A binder for this site on serine acetyltransferase from Pseudomonadota faced two chemical demands. An exposed strand edge needed hydrogen-bond partners, while nearby proline and tyrosine rings offered nonpolar surface bordered by polar and charged groups. All structures and outcomes here came from computation, and no affinity was measured.

Target sequence: MLELIRHYQKQDPVRPTILEVILVYAGFHAVILHRISHFLWVHKLRLLARILAHIARFITGIEIHPAARIGKNLFIDHGMGIVIGETTIIGNNVTLFHQVTLGGSGNPSGANRKRHPTIKDNVIIGTGAKVLGNIVVYNNAKIAPNSVVLQDVPAYATYAPSPSRIAKYQDDYSI

Starting minibinder: SPPNPYIKFDGPKEMLIKLLLEYKKEDKDAFKALMKMVLMNIKYGSEEDRKEYREVLEEFLKLQ

The two are predicted to dock like this:
Amino acid sequence: MLELIRHYQKQDPVRPTILEVILVYAGFHAVILHRISHFLWVHKLRLLARILAHIARFITGIEIHPAARIGKNLFIDHGMGIVIGETTIIGNNVTLFHQVTLGGSGNPSGANRKRHPTIKDNVIIGTGAKVLGNIVVYNNAKIAPNSVVLQDVPAYATYAPSPSRIAKYQDDYSI
Amino acid sequence: SPPNPYIKFDGPKEMLIKLLLEYKKEDKDAFKALMKMVLMNIKYGSEEDRKEYREVLEEFLKLQ
């Protein structure tokens, strides 16, 4: 708990106090409540774990399945509209912004029916990105805002979508 | 419109070559992801990217 509080103090430019992190940081609340719901889940108290996760979603605006495995120092900035699915694995020192989805595919693969992403250490996932399926985002990768990521992203690389286009109809949009 | 390679390496090419060599030995799945990025940039990248990533591939192959 204290390590997570210190991490939120370091990552947020406003440098919040310990008390501010404990009382008014929804990302901190969601991570702590997930540690409890995950503990309940792995000890076979699955309905209770899901009830707690539902309450946490109501309080924080952040939905994290109790089964999701989350490493150290998950920093969630703002956080409203985040969804983290059942078979998700998140490493250490990952940063998620609001409206990020770590979502599943319809095609589970591997043991344990893995169908959600694996996010390695030190990854940053920008606002609104949708990372979907049993894919890997390798360490130190960056995902640009509002990306749709359906494939592995290699280490130390940036995934960025094409720029928006002016919706003036030309023949190059007919394909 | 050509396919846009959405994935670009964030460091110098020497670092990319070292990572390719390291991952080929130690983490084949990470190597595949990194090599796919190199190949996609060679095939579909800007002229500048195609040249840079081709140099990376050529240097990597010389060290094999």
């Amino acid at each position: 708990m204290l390590e997570l509080i210190r991490h939120y103090q370091k990552q947020d430019p406003v440098r919040p106090t310990i008390l501010e992190v404990i009382l008014v940081y929804a990302g901190f609340h969601a991570v702590i409540l997930h540690r409890i719901s995950h503990f309940l889940w792995v000890h076979k108290l699955r309905l209770l774990a899901r009830i707690l996760a539902h309450i946490a979603r109501f309080i924080t605006g952040i939905e994290i399945h109790p089964a999701a495995r989350i490493g150290k120092n998950l920093f969630i900035d703002h956080g409203m509209g985040i969804v983290i699915g059942e078979t998700t694995i998140i490493g250490n020192n990952v940063t998620l912004f609001h409206q990020v989805t770590l979502g599943g595919s319809g095609n589970p693969s591997g043991a344990n029916r893995k169908r959600h992403p694996t996010i390695k250490d030190n990854v940053i996932i920008g606002t609104g990105a949708k990372v979907l399926g049993n894919i890997v985002v390798y360490n130190n990768a960056k995902i640009a805002p509002n990306s749709v990521v359906l494939q592995d992203v290699p280490a130390y690389a940036t995934y960025a979508p094409s720029p928006s286009r002016i919706a003036k109809y030309q023949d190059d949009y007919s394909i | 419109s050509p396919p846009n390679p959405y994935i670009k390496f964030d460091g110098p090419k020497e670092m990319l070559i070292k990572l390719l060599l390291e991952y080929k030995k130690e983490d084949k799945d990470a190597f595949k992801a990194l090599m796919k990025m190199v190949l996609m940039n060679i095939k579909y990248g800007s002229e500048e990217d195609r040249k840079e990533y081709r140099e990376v591939l050529e240097e990597f192959l010389k060290l094999q």

Residues numbered up to 64 belong to the binder, and higher numbers to the target. At the start, the binder's strand paired with the target through backbone hydrogen bonds from Y6, K8 and D10. Its first helix lay against A155 and Y156, and its second against Y138 and P154. Each candidate was made from the best design so far and compared with it. Edits were carried forward only where stated.

## Candidate 1: F9L

F9L replaced a strand phenylalanine that rested on the target's Y156. The edit was predicted to be strongly deleterious. No reliable bound arrangement emerged, perhaps because leucine could not reproduce the broad contact between two aromatic rings.

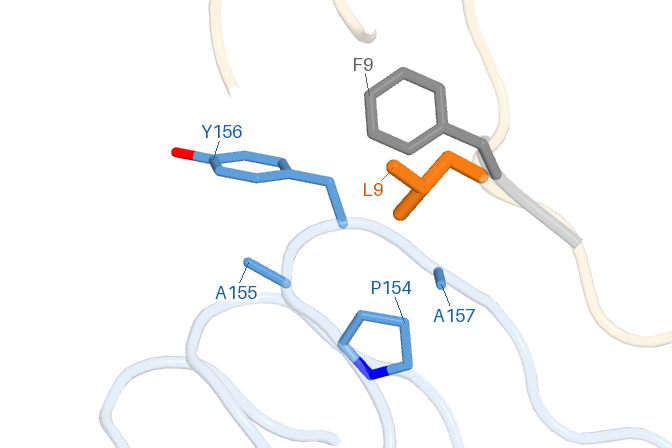
F9L, overlaid on the earlier pose near P154 to A157, with the old side chain gray, the new one orange and target residues blue. In every panel, a dashed line is a polar contact in that particular model; the text counts only contacts that most of the models share.

## Candidate 2: K8R

K8R exchanged one positive side chain for another at a position whose backbone bonded to T158. The change was predicted to be neutral. That bond persisted, as might be expected of a contact that did not involve the side chain.

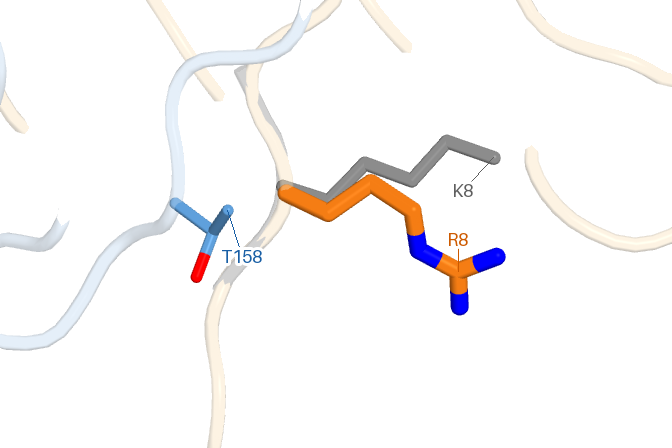
K8R beside target T158.

## Candidate 3: D29P and L34Y

In the second helix, D29P replaced a residue whose backbone bonded to Y138, and L34Y enlarged one touching P154. Together they were predicted to impair binding severely, and the complex could not be modelled with confidence. Proline lacks an amide hydrogen and constrains the backbone, but neither edit was isolated.

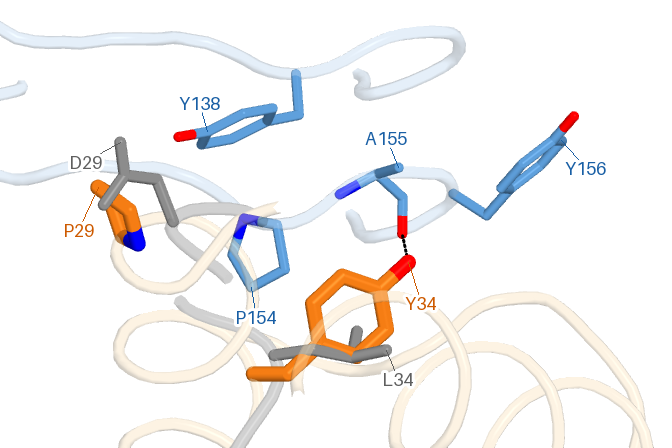
D29P and L34Y with target Y138 and P154 to Y156.

## Candidate 4: Y6W and I7Q

Y6W enlarged a strand residue that covered Y159 to P161 and paired with A160. I7Q made polar its neighbor, which touched Q151, P154 and Y159. The pair was predicted to be highly deleterious. Without a dependable pose, the effects of added bulk and added polarity could not be separated.

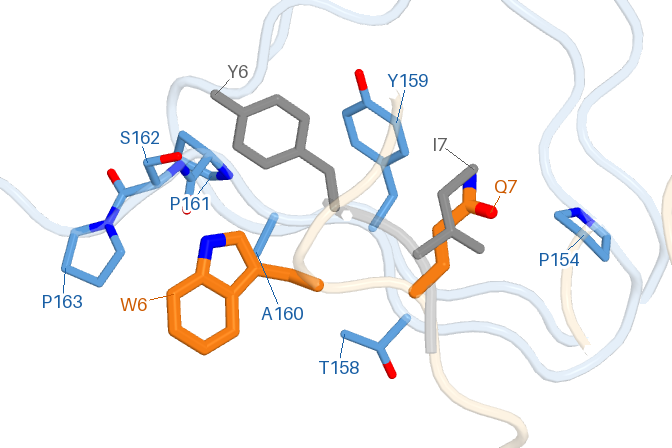
Y6W and I7Q with target P154 and T158 to P163.

## Candidate 5: Y6L and A33L

Y6L removed the ring lying along Y159 to P161, while A33L enlarged a helix residue facing Y138 and P154. Binding was predicted to be greatly impaired. L6 only grazed the target and no longer paired with A160, while L33 reached D152 and V153. D10 traded its side-chain contacts with the strand for a salt bridge to K142, and Y23 bonded to N139. Either edit could have shifted the binder.

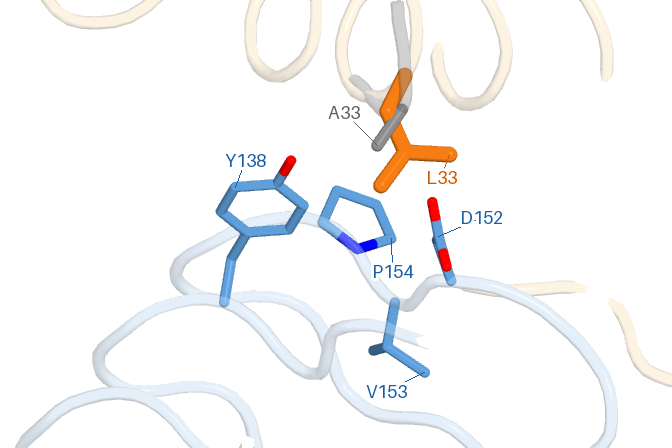
A33L with target Y138 and D152 to P154.

## Candidate 6: I7Q

I7Q alone replaced the isoleucine nestled among Q151, P154 and Y159. It was predicted to be strongly deleterious. Glutamine still touched both rings and bonded to the D152 backbone, but D10 lost its packing on Y156 and A157. An amide probably suited this largely nonpolar spot poorly.

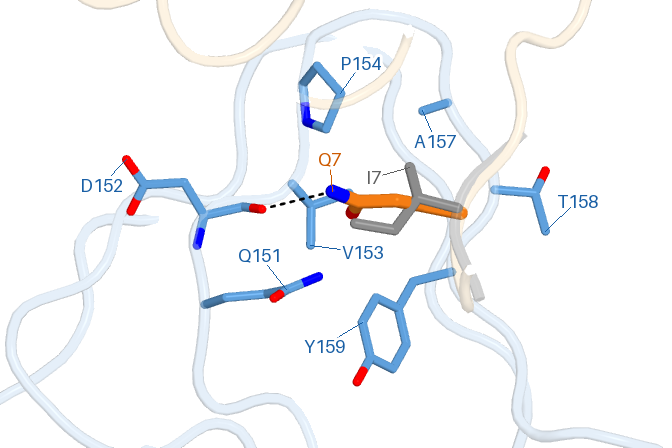
I7Q with target Q151 to P154 and A157 to Y159.

## Candidate 7: I7F

I7F offered Q151, P154 and Y159 a larger nonpolar partner. The model predicted that it would impair binding sharply. F7 kept those contacts and added V153, yet Y6 lost its backbone bond to A160 and L34 left P154. The ring may have wedged the surfaces apart, suggesting that shape mattered as well as hydrophobicity.

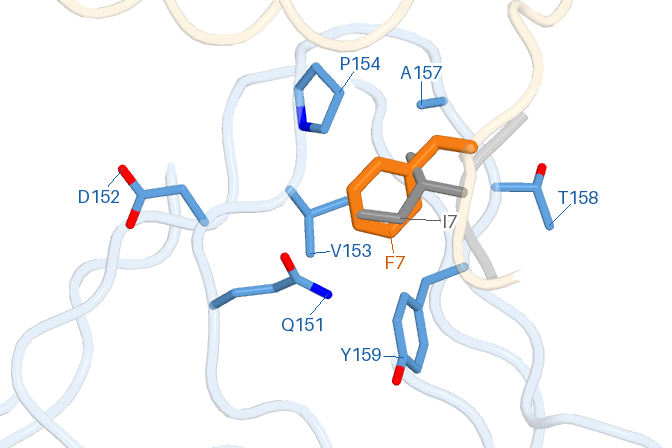
I7F with target Q151 to P154 and A157 to Y159.

## Candidate 8: S1W and A30V

S1W altered a terminus with no lasting target contact, and A30V added branching against Y138. The combination was predicted to be very deleterious and yielded no trustworthy pose. Valine may have crowded Y138 or strained the helix, although the tryptophan could not be excluded.

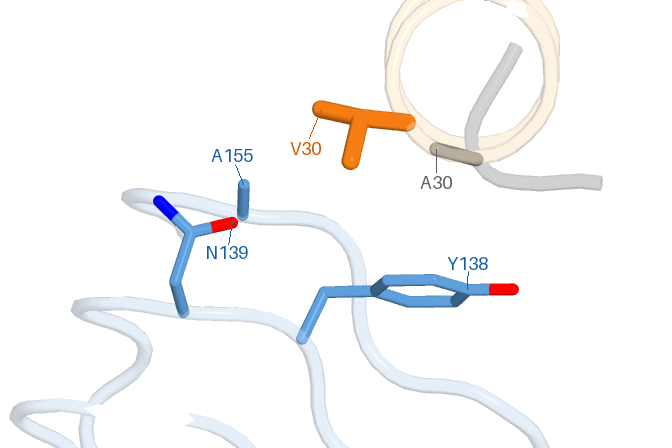
A30V with target Y138, N139 and A155.

## Candidate 9: D29R

D29R reversed the charge of the helix residue whose backbone bonded to Y138. The edit was predicted to be beneficial and was carried forward. R29 formed a salt bridge with D152, lay against V136 and bonded to the N134 backbone. A30 took over the bond to Y138, and Y23 moved from A155 to bond with N139. Arginine's reach and positive charge probably suited this acidic edge of the site.

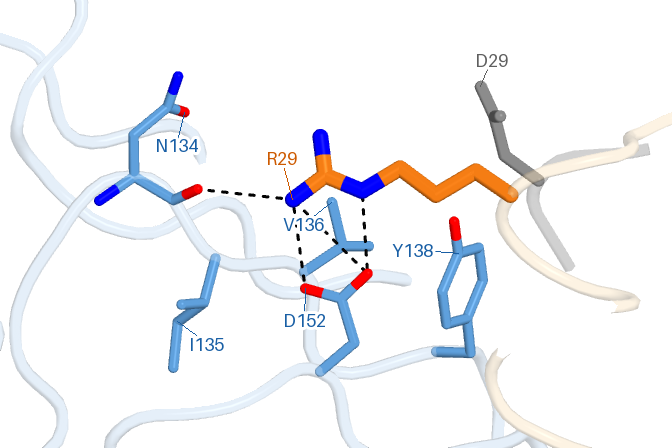
D29R with target N134 to V136, Y138 and D152.

## Candidate 10: I7K

I7K put a charge where isoleucine touched P154 and Y159. It was predicted to impair binding severely. The strand pairing slipped by one residue, so that K7 bonded to T158 and P5 to A160, while Y6 turned toward P154. The shift plausibly spared lysine from burial on a nonpolar surface.

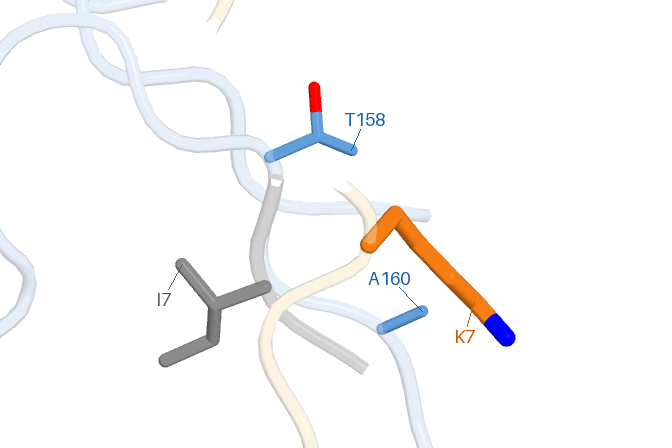
I7K near target T158 and A160, with the old binder overlaid on the new pose.

## Candidate 11: E52F

E52F changed a third-helix residue that had no persistent contact with the target. The predicted effect was neutral. Phenylalanine made no steady contact either, apparently lying too far away to contribute.

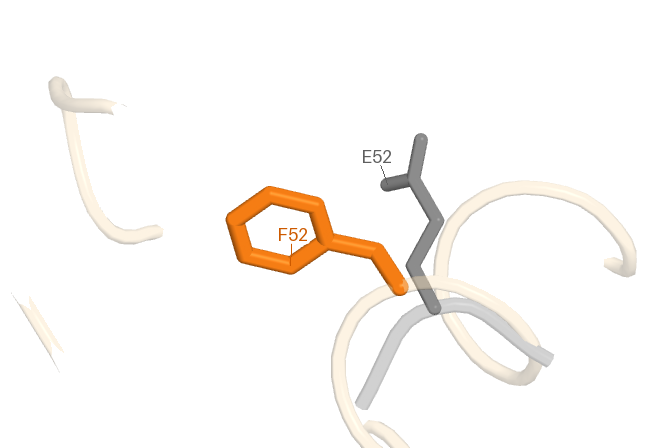
E52F, with no target residue close enough to be drawn.

## Candidate 12: K8Y and L34K

K8Y changed the residue paired with T158, and L34K placed a charge at a contact with P154. This candidate was predicted to be deleterious. Both contacts survived and K34 bonded to the A155 backbone, but Y23 lost its bond to N139. Desolvating lysine may have been costly, though K8Y could also have contributed.

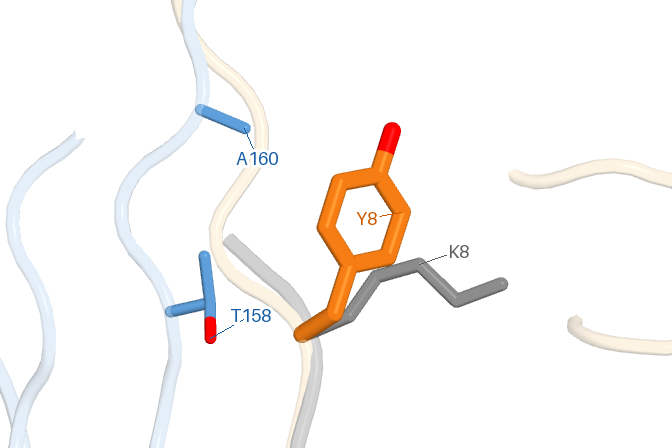
K8Y beside target T158 and A160.

## Candidate 13: Y6W and M37R

Y6W enlarged the residue paired with A160, while M37R replaced a methionine resting on P154. The edits were predicted to be strongly deleterious, and no credible complex was found. Charge against the proline ring was one possible cause. Tryptophan at position 6 was another, having now appeared in two such candidates, though never alone.

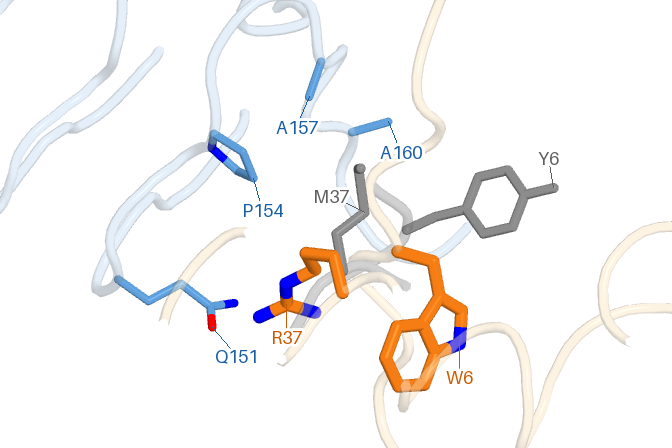
Y6W and M37R with target Q151, P154, A157 and A160.

## Candidate 14: L19A and L34M

L19A trimmed a first-helix contact with Y156, and L34M made the side chain on P154 more flexible. Their joint effect was predicted to be neutral. A19 lost touch with the target, whereas M34 kept P154 and, along with Y23, reached A155. Either the L19 contact mattered little or the gains offset its loss.

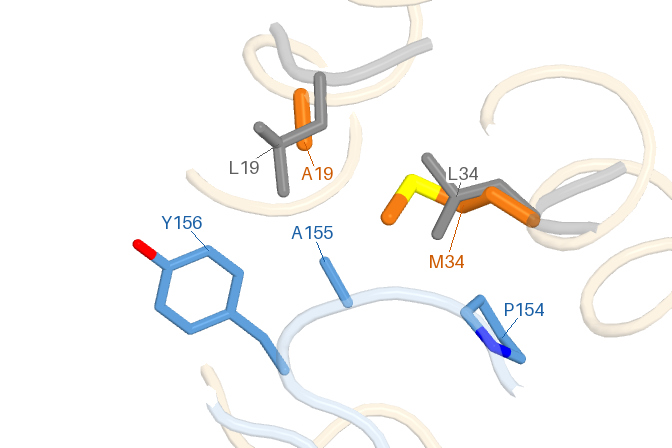
L19A and L34M with target P154 to Y156.

## Candidate 15: A33E

A33E replaced the small helix residue sitting on P154. Binding was predicted to be heavily impaired. E33 lay against the like-charged D152, while R29 lost V136 and D10 lost A157. Both repulsion and crowding were plausible causes.

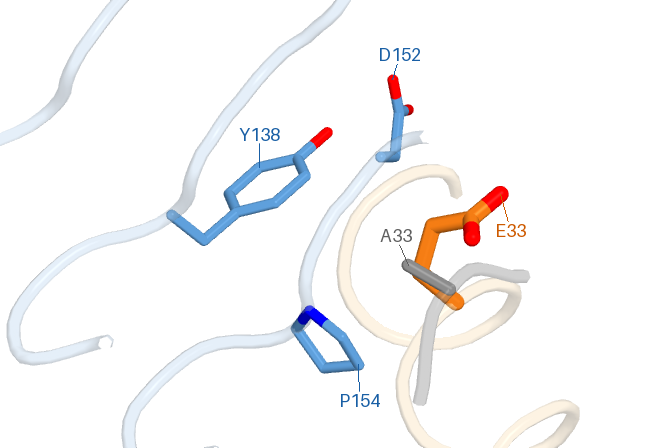
A33E with target Y138, D152 and P154.

## Candidate 16: A33Y

A33Y put an uncharged ring in place of the same alanine on P154. It was predicted to be highly deleterious. Y33 lay on D152 instead, and R29 and D10 lost the same contacts as with glutamate. The shared pattern pointed to size more than charge, consistent with the earlier candidate containing A33L.

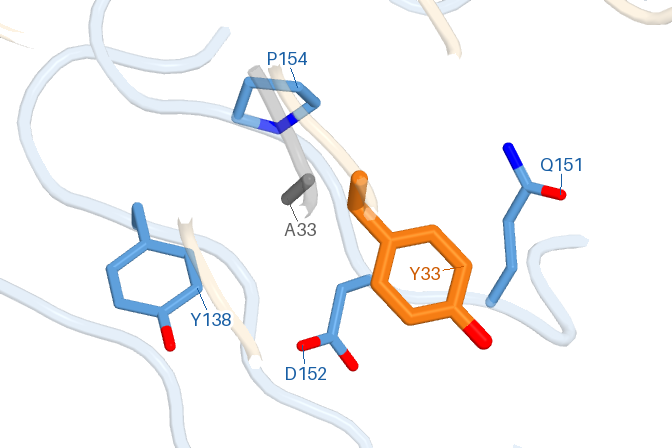
A33Y with target Y138, Q151, D152 and P154.

## Candidate 17: P5F and L34Y

P5F replaced a strand proline touching Y159, and L34Y enlarged the leucine on P154. The pair was predicted to improve binding, and both edits were carried forward. F5 covered Q151 and Y159, and the backbones of N4 and F5 bonded to S162. Y34 spanned P154 and A155 and bonded to the A155 backbone, while the L19 contact and Y23's bond to N139 lapsed.

Longer strand pairing and broader ring contacts could each have helped. The result also cast suspicion on D29P in candidate 3, although the backgrounds differed.

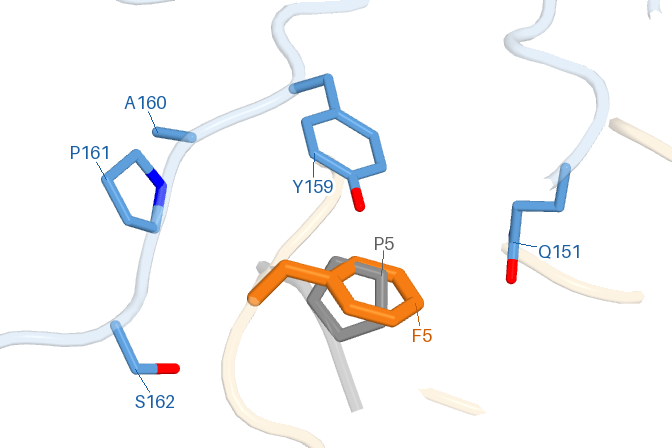
P5F with target Q151 and Y159 to S162.

## Candidate 18: M37V

M37V shortened a helix side chain lying on P154. The edit was predicted to impair binding. Valine still touched P154, but I7 lost that contact and Y6 lost S162. Methionine's length may have supported the packing between the binder's helix and strand.

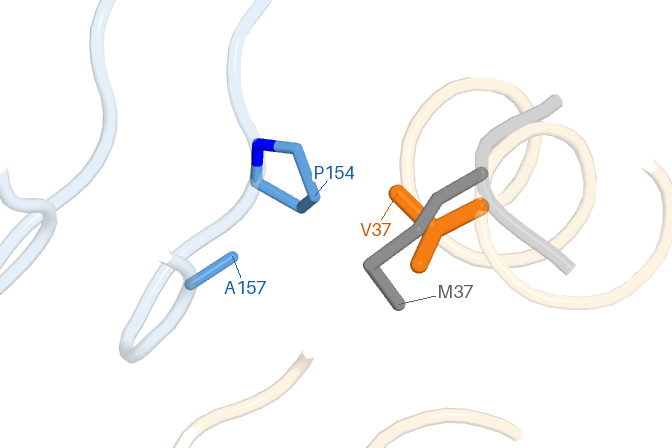
M37V with target P154 and A157.

## What the target favored

The best design overall was candidate 17, carrying P5F, D29R and L34Y. Its interface was modelled with confidence, and it was predicted to improve binding greatly over the start.

Final sequence: SPPNFYIKFDGPKEMLIKLLLEYKKEDKRAFKAYMKMVLMNIKYGSEEDRKEYREVLEEFLKLQ

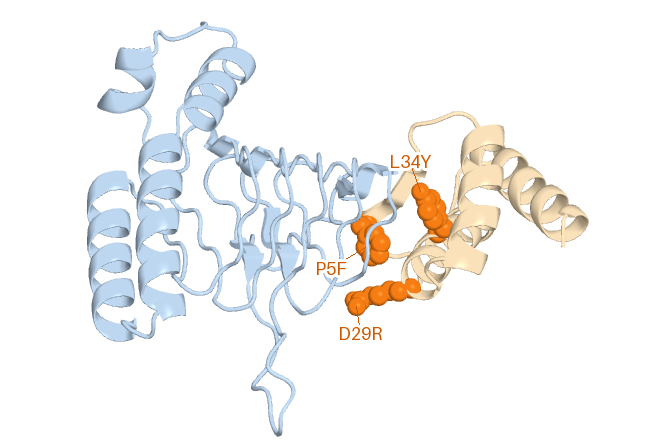
The final complex, with the target pale blue, the binder pale orange and side chains that differ from the start as orange spheres.

The predictions favored a binder strand paired with the target from Y156 to S162, through positions 4, 6, 8 and 10. They favored phenylalanine at 9 against Y156 and isoleucine at 7 against P154 and Y159. On the second helix they favored arginine at 29 near D152, alanine at 33 and methionine at 37. Aromatic rings at 5 and 34 were favored as a pair. Y6 and A30 appeared worth keeping, though neither was edited alone, while position 8 tolerated arginine and position 52 phenylalanine.

The changes to avoid, by these predictions, were polarity, charge or extra bulk at 7, enlargement at 33, and the smaller side chains tried at 9 and 37. Added contacts seldom appeared to compensate for disturbing the strand pairing or the close fit around P154.